# Nanobody substitutions against a YCII-related domain-containing protein

The target, a YCII-related domain-containing protein: MSTSAPQTPTKLIVLAAFVRDEEGELRPAFEPQECQSEIQAKHRAMLMASGGAYAGVLSWWREADLINGEFGEPVEIYRWGEVPEME

The starting binder, a nanobody (VHH): QVQLVESGGGVVQPGRSLRLSCAASGFTSTIIFMGWYRQAPGKQRELVASIRVVLGRINYADSVKGRFTISRDNSKNTMYLQMNSLKPEDTAVYYCARLSFSSDDPMKVKRYWGQGTQVTVSS

Computed backbone of the complex, before any changes:
């Protein structure tokens, strides 16, 4: 369909990981990453959780209307360990 | 502080070209989305062209396909919109925008706007 909506998925799928710093504060281990799918995000999150490098791992998605710039509420995909509260 | 500054607008005749630039500064977090929007008088703002940065996808509004090209130069932290074969219907204020993760909260996504640059296509 040459006039159809953009090929972008309607979901913004995110993977984040956290570590404790020297002062005991929970900090992002890296810049959050966008994933191609919920399955990929969950699989990567589970590997990170089992690997021992992080204090916490969190993955979520939210609906994204990039045309209008609107976002839905976050929906959790996977959570392990120490993570910040979702707002 | 985060800034997006558009430039390159102007008044041109139909059929001519313009190249818009969007210079960015102050971003320290992963960029998810970069886009150009436009708003004509009395109309709603519409998305014209976009890049999903991590996924590597570019999309255009149907009204500009084949005429406009979005691109970027990471070394200059600048996004461009090459606008060819301009029509009076392209007259609008053009805004650049980015979506980025918040530097202080990785669970927040923020949208940033530029100030806008006027493009007027008239004979």
């Amino acid at each position: 369909m040459s006039t159809s909506a953009p090929q972008t998925p309607t979901k913004l799928i995110v993977l984040a990981a956290f570590v404790r710093d020297e002062e005991g504060e929970l900090r992002p281990a890296f810049e959050p990453q966008e994933c191609q799918s919920e399955i990929q995000a969950k699989h990567r999150a589970m590997l990170m959780a089992s690997g021992g490098a992080y204090a916490g791992v969190l993955s979520w998605w939210r609906e994204a209307d990039l045309i209008n710039g609107e976002f839905g509420e976050p929906v959790e995909i996977y959570r392990w360990g120490e993570v910040p509260e979702m707002e | 502080q985060v800034q997006l500054v558009e430039s390159g607008g102007g008044v041109v005749q139909p059929g001519r070209s313009l190249r818009l630039s969007c210079a960015a500064s102050g971003f320290t977090s992963t960029i998810i989305f970069m886009g150009w929007y436009r708003q004509a008088p009395g109309k709603q703002r519409e998305l014209v062209a976009s890049i999903r940065v991590v996924l590597g996808r570019i999309n255009y509004a149907d009204s500009v396909k084949g005429r406009f090209t979005i691109s970027r130069d990471n070394s200059k932290n600048t996004m461009y919109l090459q606008m060819n074969s301009l029509k009076p219907e392209d007259t609008a204020v053009y805004y650049c925008a980015r979506l980025s993760f918040s530097s202080d909260d990785p669970m927040k996504v923020k949208r940033y706007w530029g100030q806008g640059t006027q493009v007027t296509v008239s004979s």

The site combined target strands and loops. The binder's CDR3 loop covered a largely hydrophobic surface that included target Val14, Phe18, Leu58, Trp60 and Phe71. CDR1 met target Leu12, Glu31 and Leu66, while CDR2 faced the polar target residues Glu34 and Gln36. Numbering is sequential along each chain and follows no antibody scheme.

All structures and outcomes here were predicted rather than measured, and real binding may differ.

## Step 1: Glutamine in place of Val54

With glutamine in place of Val54 in CDR2, the binder's predicted grip on the target tightened. Valine had rested against target Glu34, whereas glutamine only grazed target Pro32, Gln33 and Glu34. Nearby, binder Arg52 gained a hydrogen bond to the target Lys11 backbone, as did binder Arg57 to target Gln36. An amide may have suited this polar edge better and let the loop settle. The variant became the current lead.

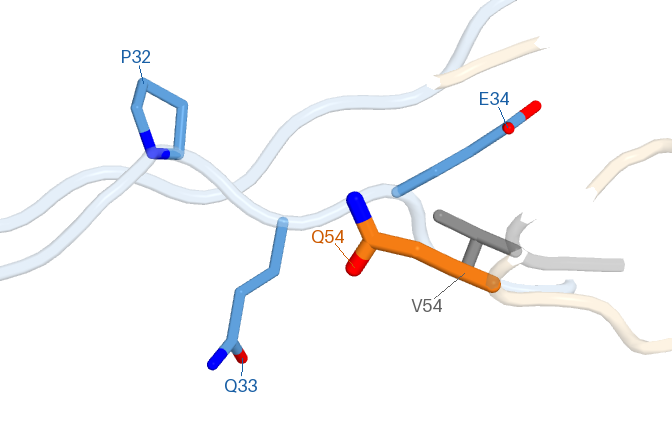
Glutamine (orange) in place of Val54 (gray), with target Pro32, Gln33 and Glu34 in blue. Each close-up shows one of several predicted models, with close polar atoms joined by dashes; the text goes by what most predictions agree on, which may be fewer bonds.

## Step 2: Threonine in place of Arg52, arginine in place of Pro106

Introduced together, threonine at CDR2 position 52 and arginine at CDR3 position 106 severely compromised the predicted affinity. Arg52 had formed a salt bridge with target Glu34 and bonded to the target Lys11 backbone, while Pro106 had lain against target Phe18 and Pro32. The variant could not be placed reliably on the target. Losing the charge pair or the rigid, nonpolar proline could each have been responsible, and neither substitution was kept.

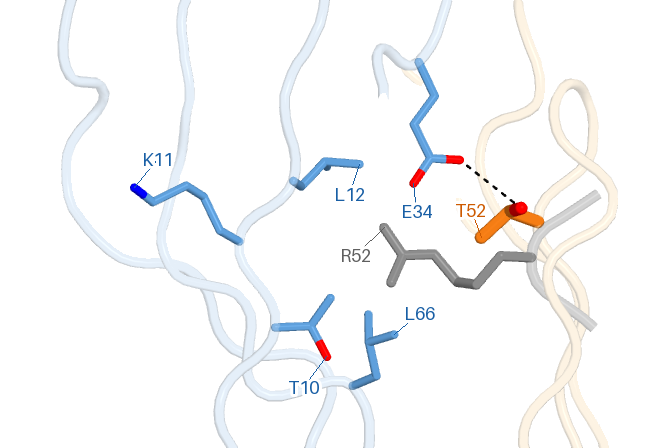
Threonine in place of Arg52, with target Lys11, Leu12 and Glu34.

## Step 3: Asparagine in place of Thr28, tyrosine in place of Met107

Benchmarked against the current lead, the variant with Asn28 in CDR1 and Tyr107 in CDR3 ranked about equally for predicted binding. Asparagine lost threonine's faint contact with target Glu31. Tyrosine kept methionine's contacts with target Leu58, Trp60, Arg62 and Met86, reached target Pro74 and hydrogen-bonded to target Arg79. Binder Gln54 and Pro106 also gained contacts, yet the fuller interface brought no clear advantage, and the pair was set aside.

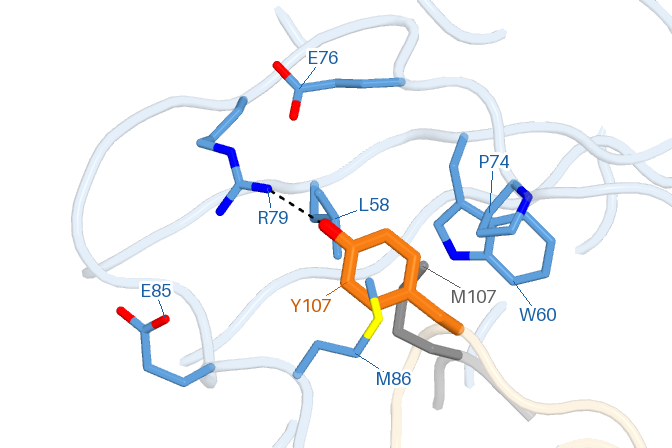
Tyrosine in place of Met107, with target Leu58, Trp60, Pro74, Arg79 and Met86.

## Step 4: Tyrosine in place of Phe33, serine in place of Gln54

In modelled binding, the variant with Tyr33 in CDR1 and Ser54 in CDR2 was impaired. Tyrosine leaned on target Leu66 as phenylalanine had. Serine brushed only target Glu34, and binder Arg57 lost its bond to target Gln36. Either serine's shorter reach or a new hydroxyl beside a nonpolar residue may have been unfavorable. Both substitutions were dropped.

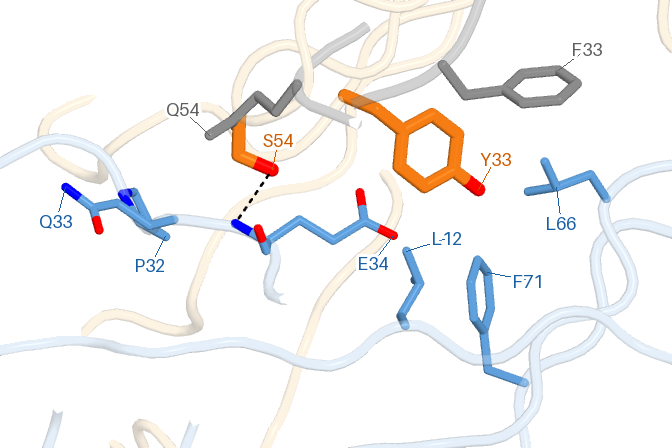
Tyrosine in place of Phe33 and serine in place of Gln54, with target Pro32, Glu34 and Leu66.

## Step 5: Glutamine in place of Met107

Predicted binding was preserved with glutamine in place of Met107. Glutamine gave up target Leu58 but stayed against target Trp60 and Met86, added a hydrogen bond to that tryptophan and kept the backbone bond to target Arg62. The polar gain may have offset the lost hydrophobic contact. The current lead stood.

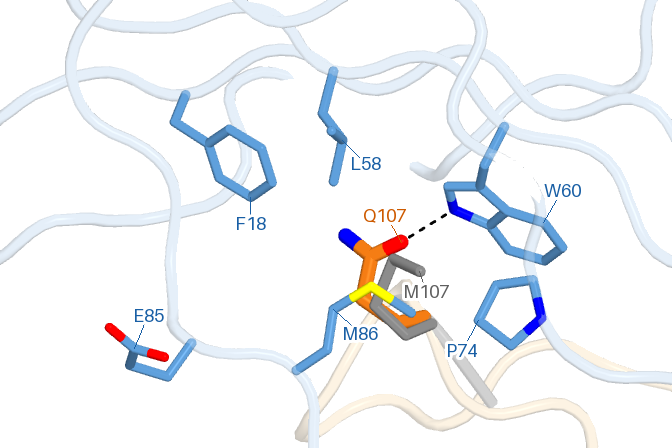
Glutamine in place of Met107, with target Leu58, Trp60 and Met86.

## Step 6: Lysine in place of Arg52

According to the prediction, lysine in place of Arg52 made the binder worse at holding the target. Lysine reproduced the salt bridge to target Glu34 and the bond to the target Lys11 backbone. However, hydrogen bonds from binder Thr30 to target Glu31 and from binder Arg57 to target Gln36 were lost. Arginine's broader guanidinium group perhaps positioned the neighboring loops in a way that charge alone could not. Arg52 stayed.

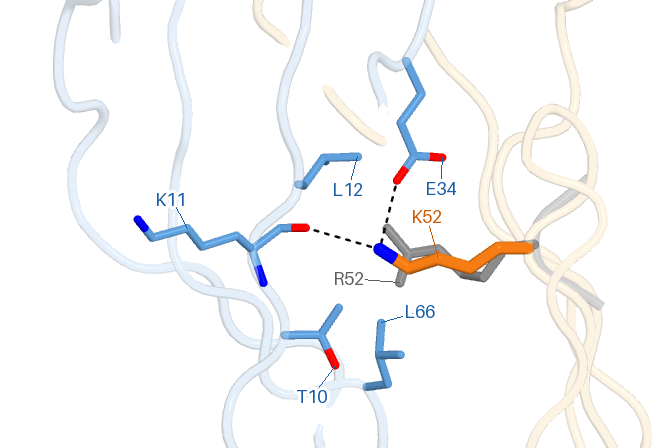
Lysine in place of Arg52, with target Lys11 and Glu34.

## Step 7: Leucine in place of Phe101, tyrosine in place of Met107

With Leu101 and Tyr107 together in CDR3, the computed grip tightened. Leucine met target Val14 and Pro32, as phenylalanine had, and tyrosine again added target Pro74 and Arg79 to methionine's partners. Binder Pro106 gained contact with target Leu58 and a backbone bond to target Trp60, while framework Arg45 bonded to the target Ile67 backbone.

Tyrosine had brought no gain alongside Asn28, which suggested that the smaller leucine or the combination mattered, but neither was tested alone. Both entered the current lead.

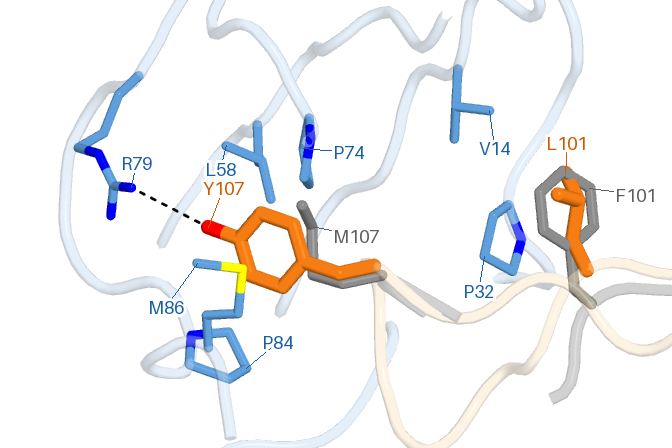
Leucine in place of Phe101 and tyrosine in place of Met107, with target Val14, Pro32, Pro74 and Arg79.

## Step 8: Glycine in place of Thr30

Introduced into CDR1, glycine in place of Thr30 conserved the expected affinity. The side-chain hydrogen bond to target Glu31 disappeared while the backbone bond remained, so the hydroxyl seemed dispensable. Elsewhere, binder Arg111 gained a bond to the target Asn68 backbone, and binder Val109 left target Leu12. Glycine was not adopted.

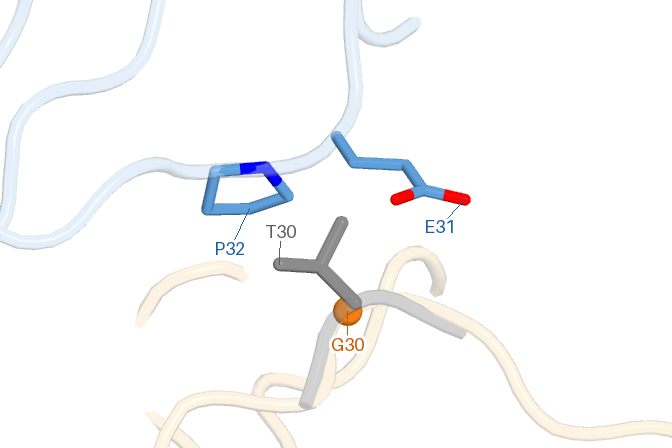
Glycine in place of Thr30, with target Glu31 and Pro32.

## Step 9: Lysine in place of Thr30, phenylalanine in place of Pro106

Against the current lead, the variant with Lys30 and Phe106 ranked lower for predicted binding. Lysine kept the backbone bond to target Glu31 but lost threonine's side-chain bond and formed no salt bridge. Phenylalanine stayed on target Phe18 and Pro84 while trading target Leu58 for Pro28, and binder Tyr107 lost its bond to target Arg79. The bulkier ring may have shifted CDR3, though lysine's share was unknown. Neither was kept.

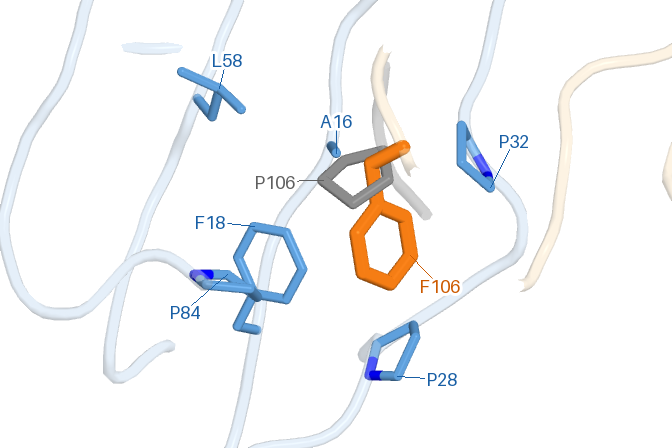
Phenylalanine in place of Pro106, with target Phe18, Pro28, Leu58 and Pro84.

## Step 10: Isoleucine in place of Leu101, threonine in place of Val109

Binding-wise, the CDR3 variant with Ile101 and Thr109 was predicted to be impaired. Isoleucine retained leucine's contacts with target Val14 and Pro32. Threonine stayed beside target Leu12 and hydrogen-bonded to target Arg62, but lost target Phe71. Binder Arg45 also lost its bond to target Ile67. A hydroxyl may have been a poor exchange for valine's methyl group, although altered branching at 101 could also have contributed. The current lead stood.

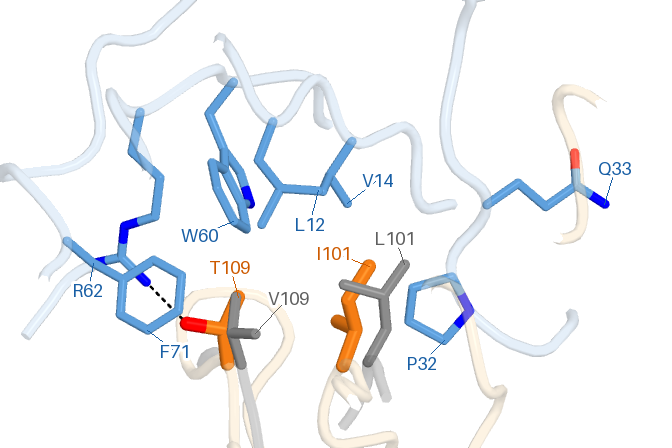
Isoleucine in place of Leu101 and threonine in place of Val109, with target Val14, Pro32, Arg62 and Phe71.

## Step 11: Glycine in place of Ser103

Computed binding was preserved with glycine in place of Ser103 in CDR3. Both residues only skimmed target Pro28, Glu31 and Pro32, so there was probably little to lose. Binder Arg111 moved its hydrogen bond from the backbone of target Leu66 to that of Asn68. Serine was retained.

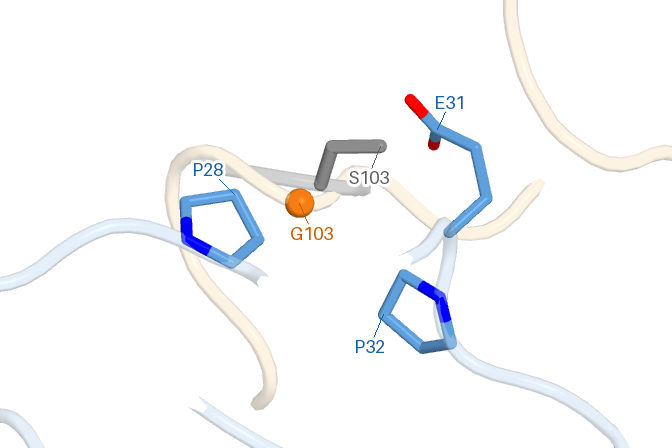
Glycine in place of Ser103, with target Pro28, Glu31 and Pro32.

## Step 12: Methionine in place of Arg111

By the prediction, methionine in place of Arg111 in CDR3 made the binder better at holding the target. Methionine lay against target Gly69, as arginine had, without the bond to the target Leu66 backbone. Binder Val109 shifted from target Leu12 onto target Trp60 and Arg62. Binder Gln54 gained a bond to the target Pro32 backbone, while binder Leu55 lost its bond to target Gln36.

An uncharged side chain may have been cheaper to bury against glycine, or the wider adjustments may have helped. Met111 joined the current lead.

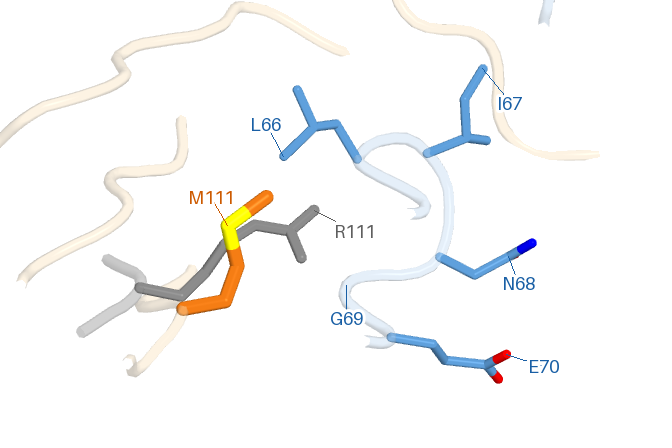
Methionine in place of Arg111, with target Leu66, Asn68 and Gly69.

## Step 13: Tyrosine in place of Ile58

With tyrosine in place of Ile58 in CDR2, the modelled grip neither tightened nor loosened. Neither residue made lasting contact with the target, which likely explained the indifference. Binder Gln54 slipped off target Gln33 at no evident cost. Isoleucine stayed.

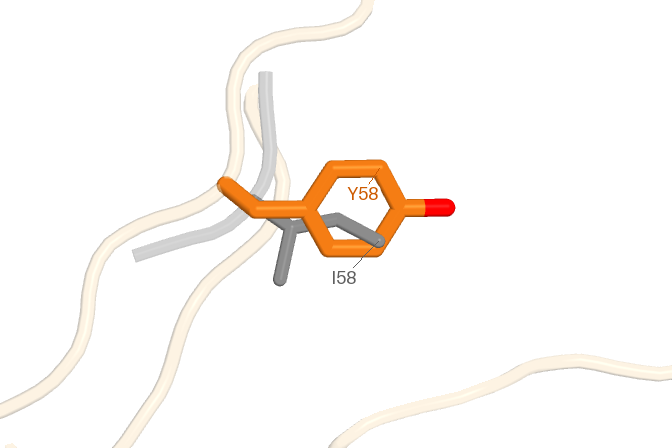
Tyrosine in place of Ile58, with no target residue near enough to be drawn.

## Step 14: Tryptophan in place of Tyr107

Introduced into CDR3, tryptophan in place of Tyr107 gave a conserved predicted affinity. It kept tyrosine's hydrophobic partners and rested against target Arg79, but hydrogen-bonded to the target Pro84 backbone instead of to that arginine. The pocket apparently accepted a larger ring without rewarding it, and tyrosine remained.

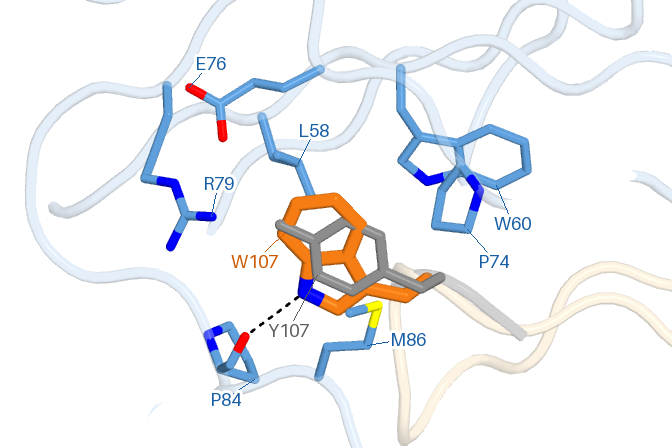
Tryptophan in place of Tyr107, with target Trp60, Pro74, Arg79 and Pro84.

## Step 15: Serine in place of Val109

Compared with the current lead, the variant with serine in place of Val109 ranked lower for computed binding. Valine had nestled against target Trp60, Arg62 and Phe71, whereas serine offered only a hydrogen bond to that arginine. New contacts from binder Leu47 to target Gln7 and binder Met111 to target Leu66 did not compensate. Together with step 10, this suggested that nonpolar contact mattered more here than a hydrogen bond. Valine was kept.

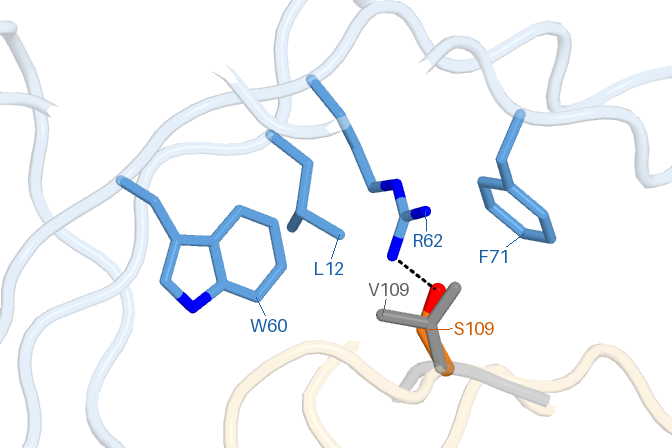
Serine in place of Val109, with target Trp60, Arg62 and Phe71.

## Step 16: Tyrosine in place of Ile32, lysine in place of Tyr107

In predicted binding, the variant with Tyr32 in CDR1 and Lys107 in CDR3 was greatly impaired. Tyr32 abandoned isoleucine's contact with target Leu12 for target Pro32 and Glu34, bonding to the proline's backbone. Lys107 lost target Met86 and replaced the hydrogen bond to target Arg79 with a nearby like charge. Repulsion and lost hydrophobic contact were both plausible causes, but could not be separated. Both substitutions were discarded.

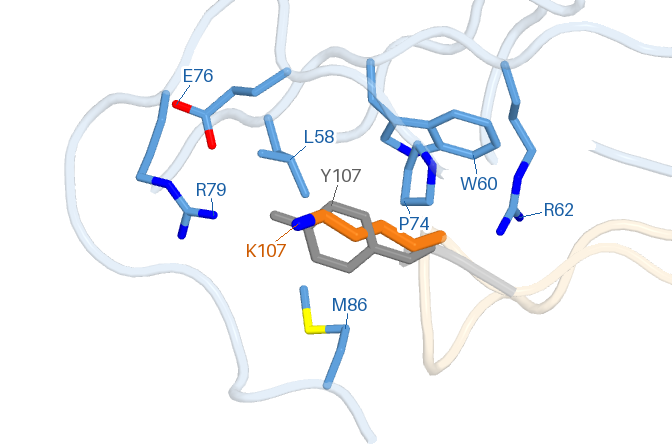
Lysine in place of Tyr107, with target Trp60, Arg79 and Met86.

## Step 17: Valine in place of Arg57

Expected binding was preserved with valine in place of Arg57 in CDR2. By this stage arginine only grazed target Gln36, its earlier hydrogen-bond partner, and valine made no persistent contact. The position seemed peripheral, and the current lead was unchanged.

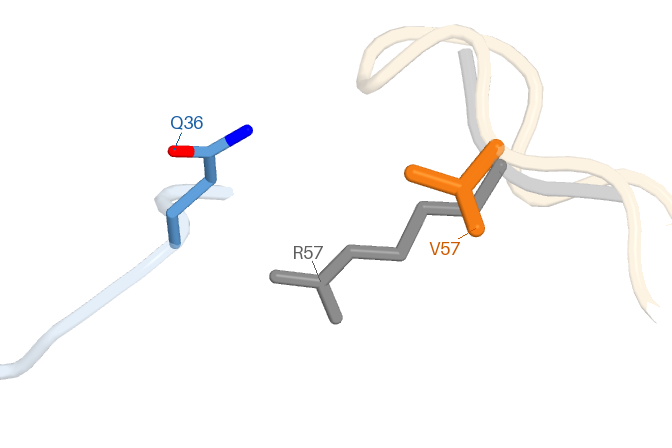
Valine in place of Arg57, with target Gln36.

## Step 18: Valine in place of Tyr107

According to the prediction, valine in place of Tyr107 left the binder no better or worse at holding the target. Valine lost target Leu58 and Arg79 but kept target Trp60, Pro74 and Met86, along with the backbone bond to target Arg62. Binder Asp105 and Pro106 gained contact with target Met86, perhaps making up for the smaller side chain. Tyrosine stayed, though its hydrogen bond appeared optional.

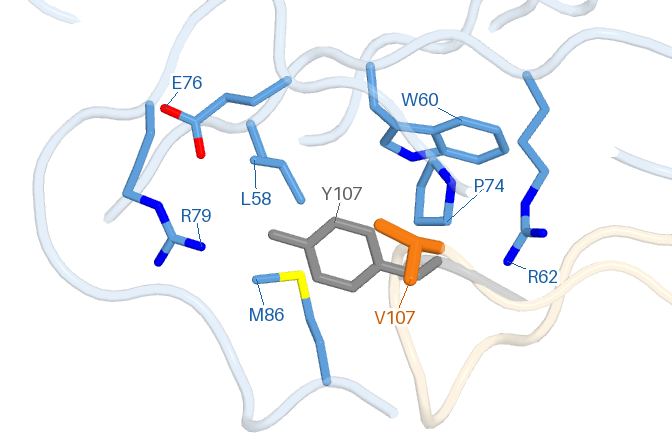
Valine in place of Tyr107, with target Trp60, Arg62, Pro74 and Met86.

## Step 19: Glutamine in place of Ser103

With glutamine in place of Ser103, the predicted grip was neither tighter nor looser. Serine had by now settled against target Pro28, and glutamine met target Pro32 instead, apparently an even exchange. The substitution was not carried forward.

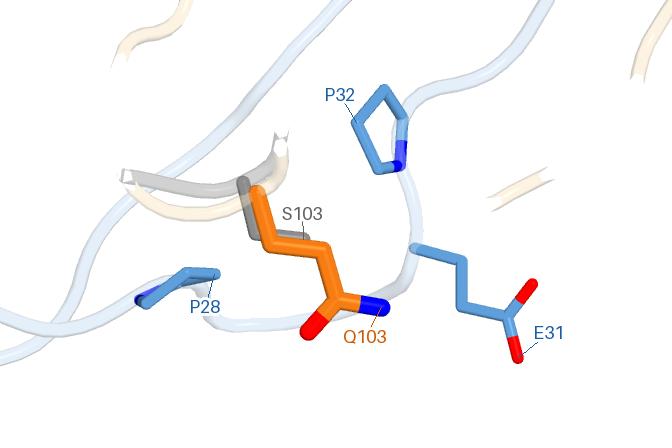
Glutamine in place of Ser103, with target Pro28, Glu31 and Pro32.

## The resulting design

The best design overall: QVQLVESGGGVVQPGRSLRLSCAASGFTSTIIFMGWYRQAPGKQRELVASIRVQLGRINYADSVKGRFTISRDNSKNTMYLQMNSLKPEDTAVYYCARLSLSSDDPYKVKMYWGQGTQVTVSS

It carried Gln54, Leu101, Tyr107 and Met111. Its predicted binding was far better than that of the starting nanobody, with moderate confidence in the modelled interface.

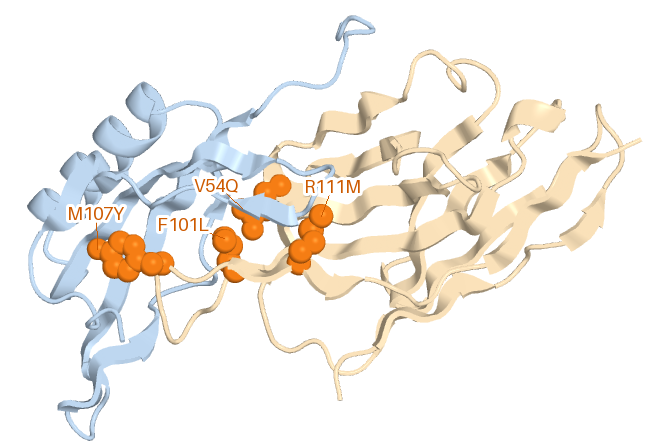
The whole complex, with the target pale blue, the binder pale orange and the substituted side chains as orange spheres.

## What this target wants from a binder

The predictions favored a largely nonpolar CDR3 face: Leu99 on target Phe71, Leu101 on target Val14 and Pro32, and Pro106 on target Phe18, Leu58 and Pro84. Single substitutions supported hydrophobic valine at 109, against target Trp60 and Phe71, and methionine over arginine at 111, against target Gly69. Position 107 accepted uncharged side chains of varied size, all keeping contact with target Trp60 and Met86 and a backbone bond to target Arg62.

At the polar edge, they favored Arg52 paired with target Glu34, and Gln54 along the adjacent target backbone. Binder Ile32 covered target Leu12, while binder Phe33, Tyr37 and Arg45 held the target loop at Leu66 and Ile67. Binder positions 57, 58 and 103 tolerated the changes tried.

The predictions argued against lysine at 52 and a small polar residue at 109. Less certainly, because the evidence came from paired substitutions, they also disfavored replacing Pro106, putting tyrosine at 32, or placing a positive charge at 107 beside target Arg79.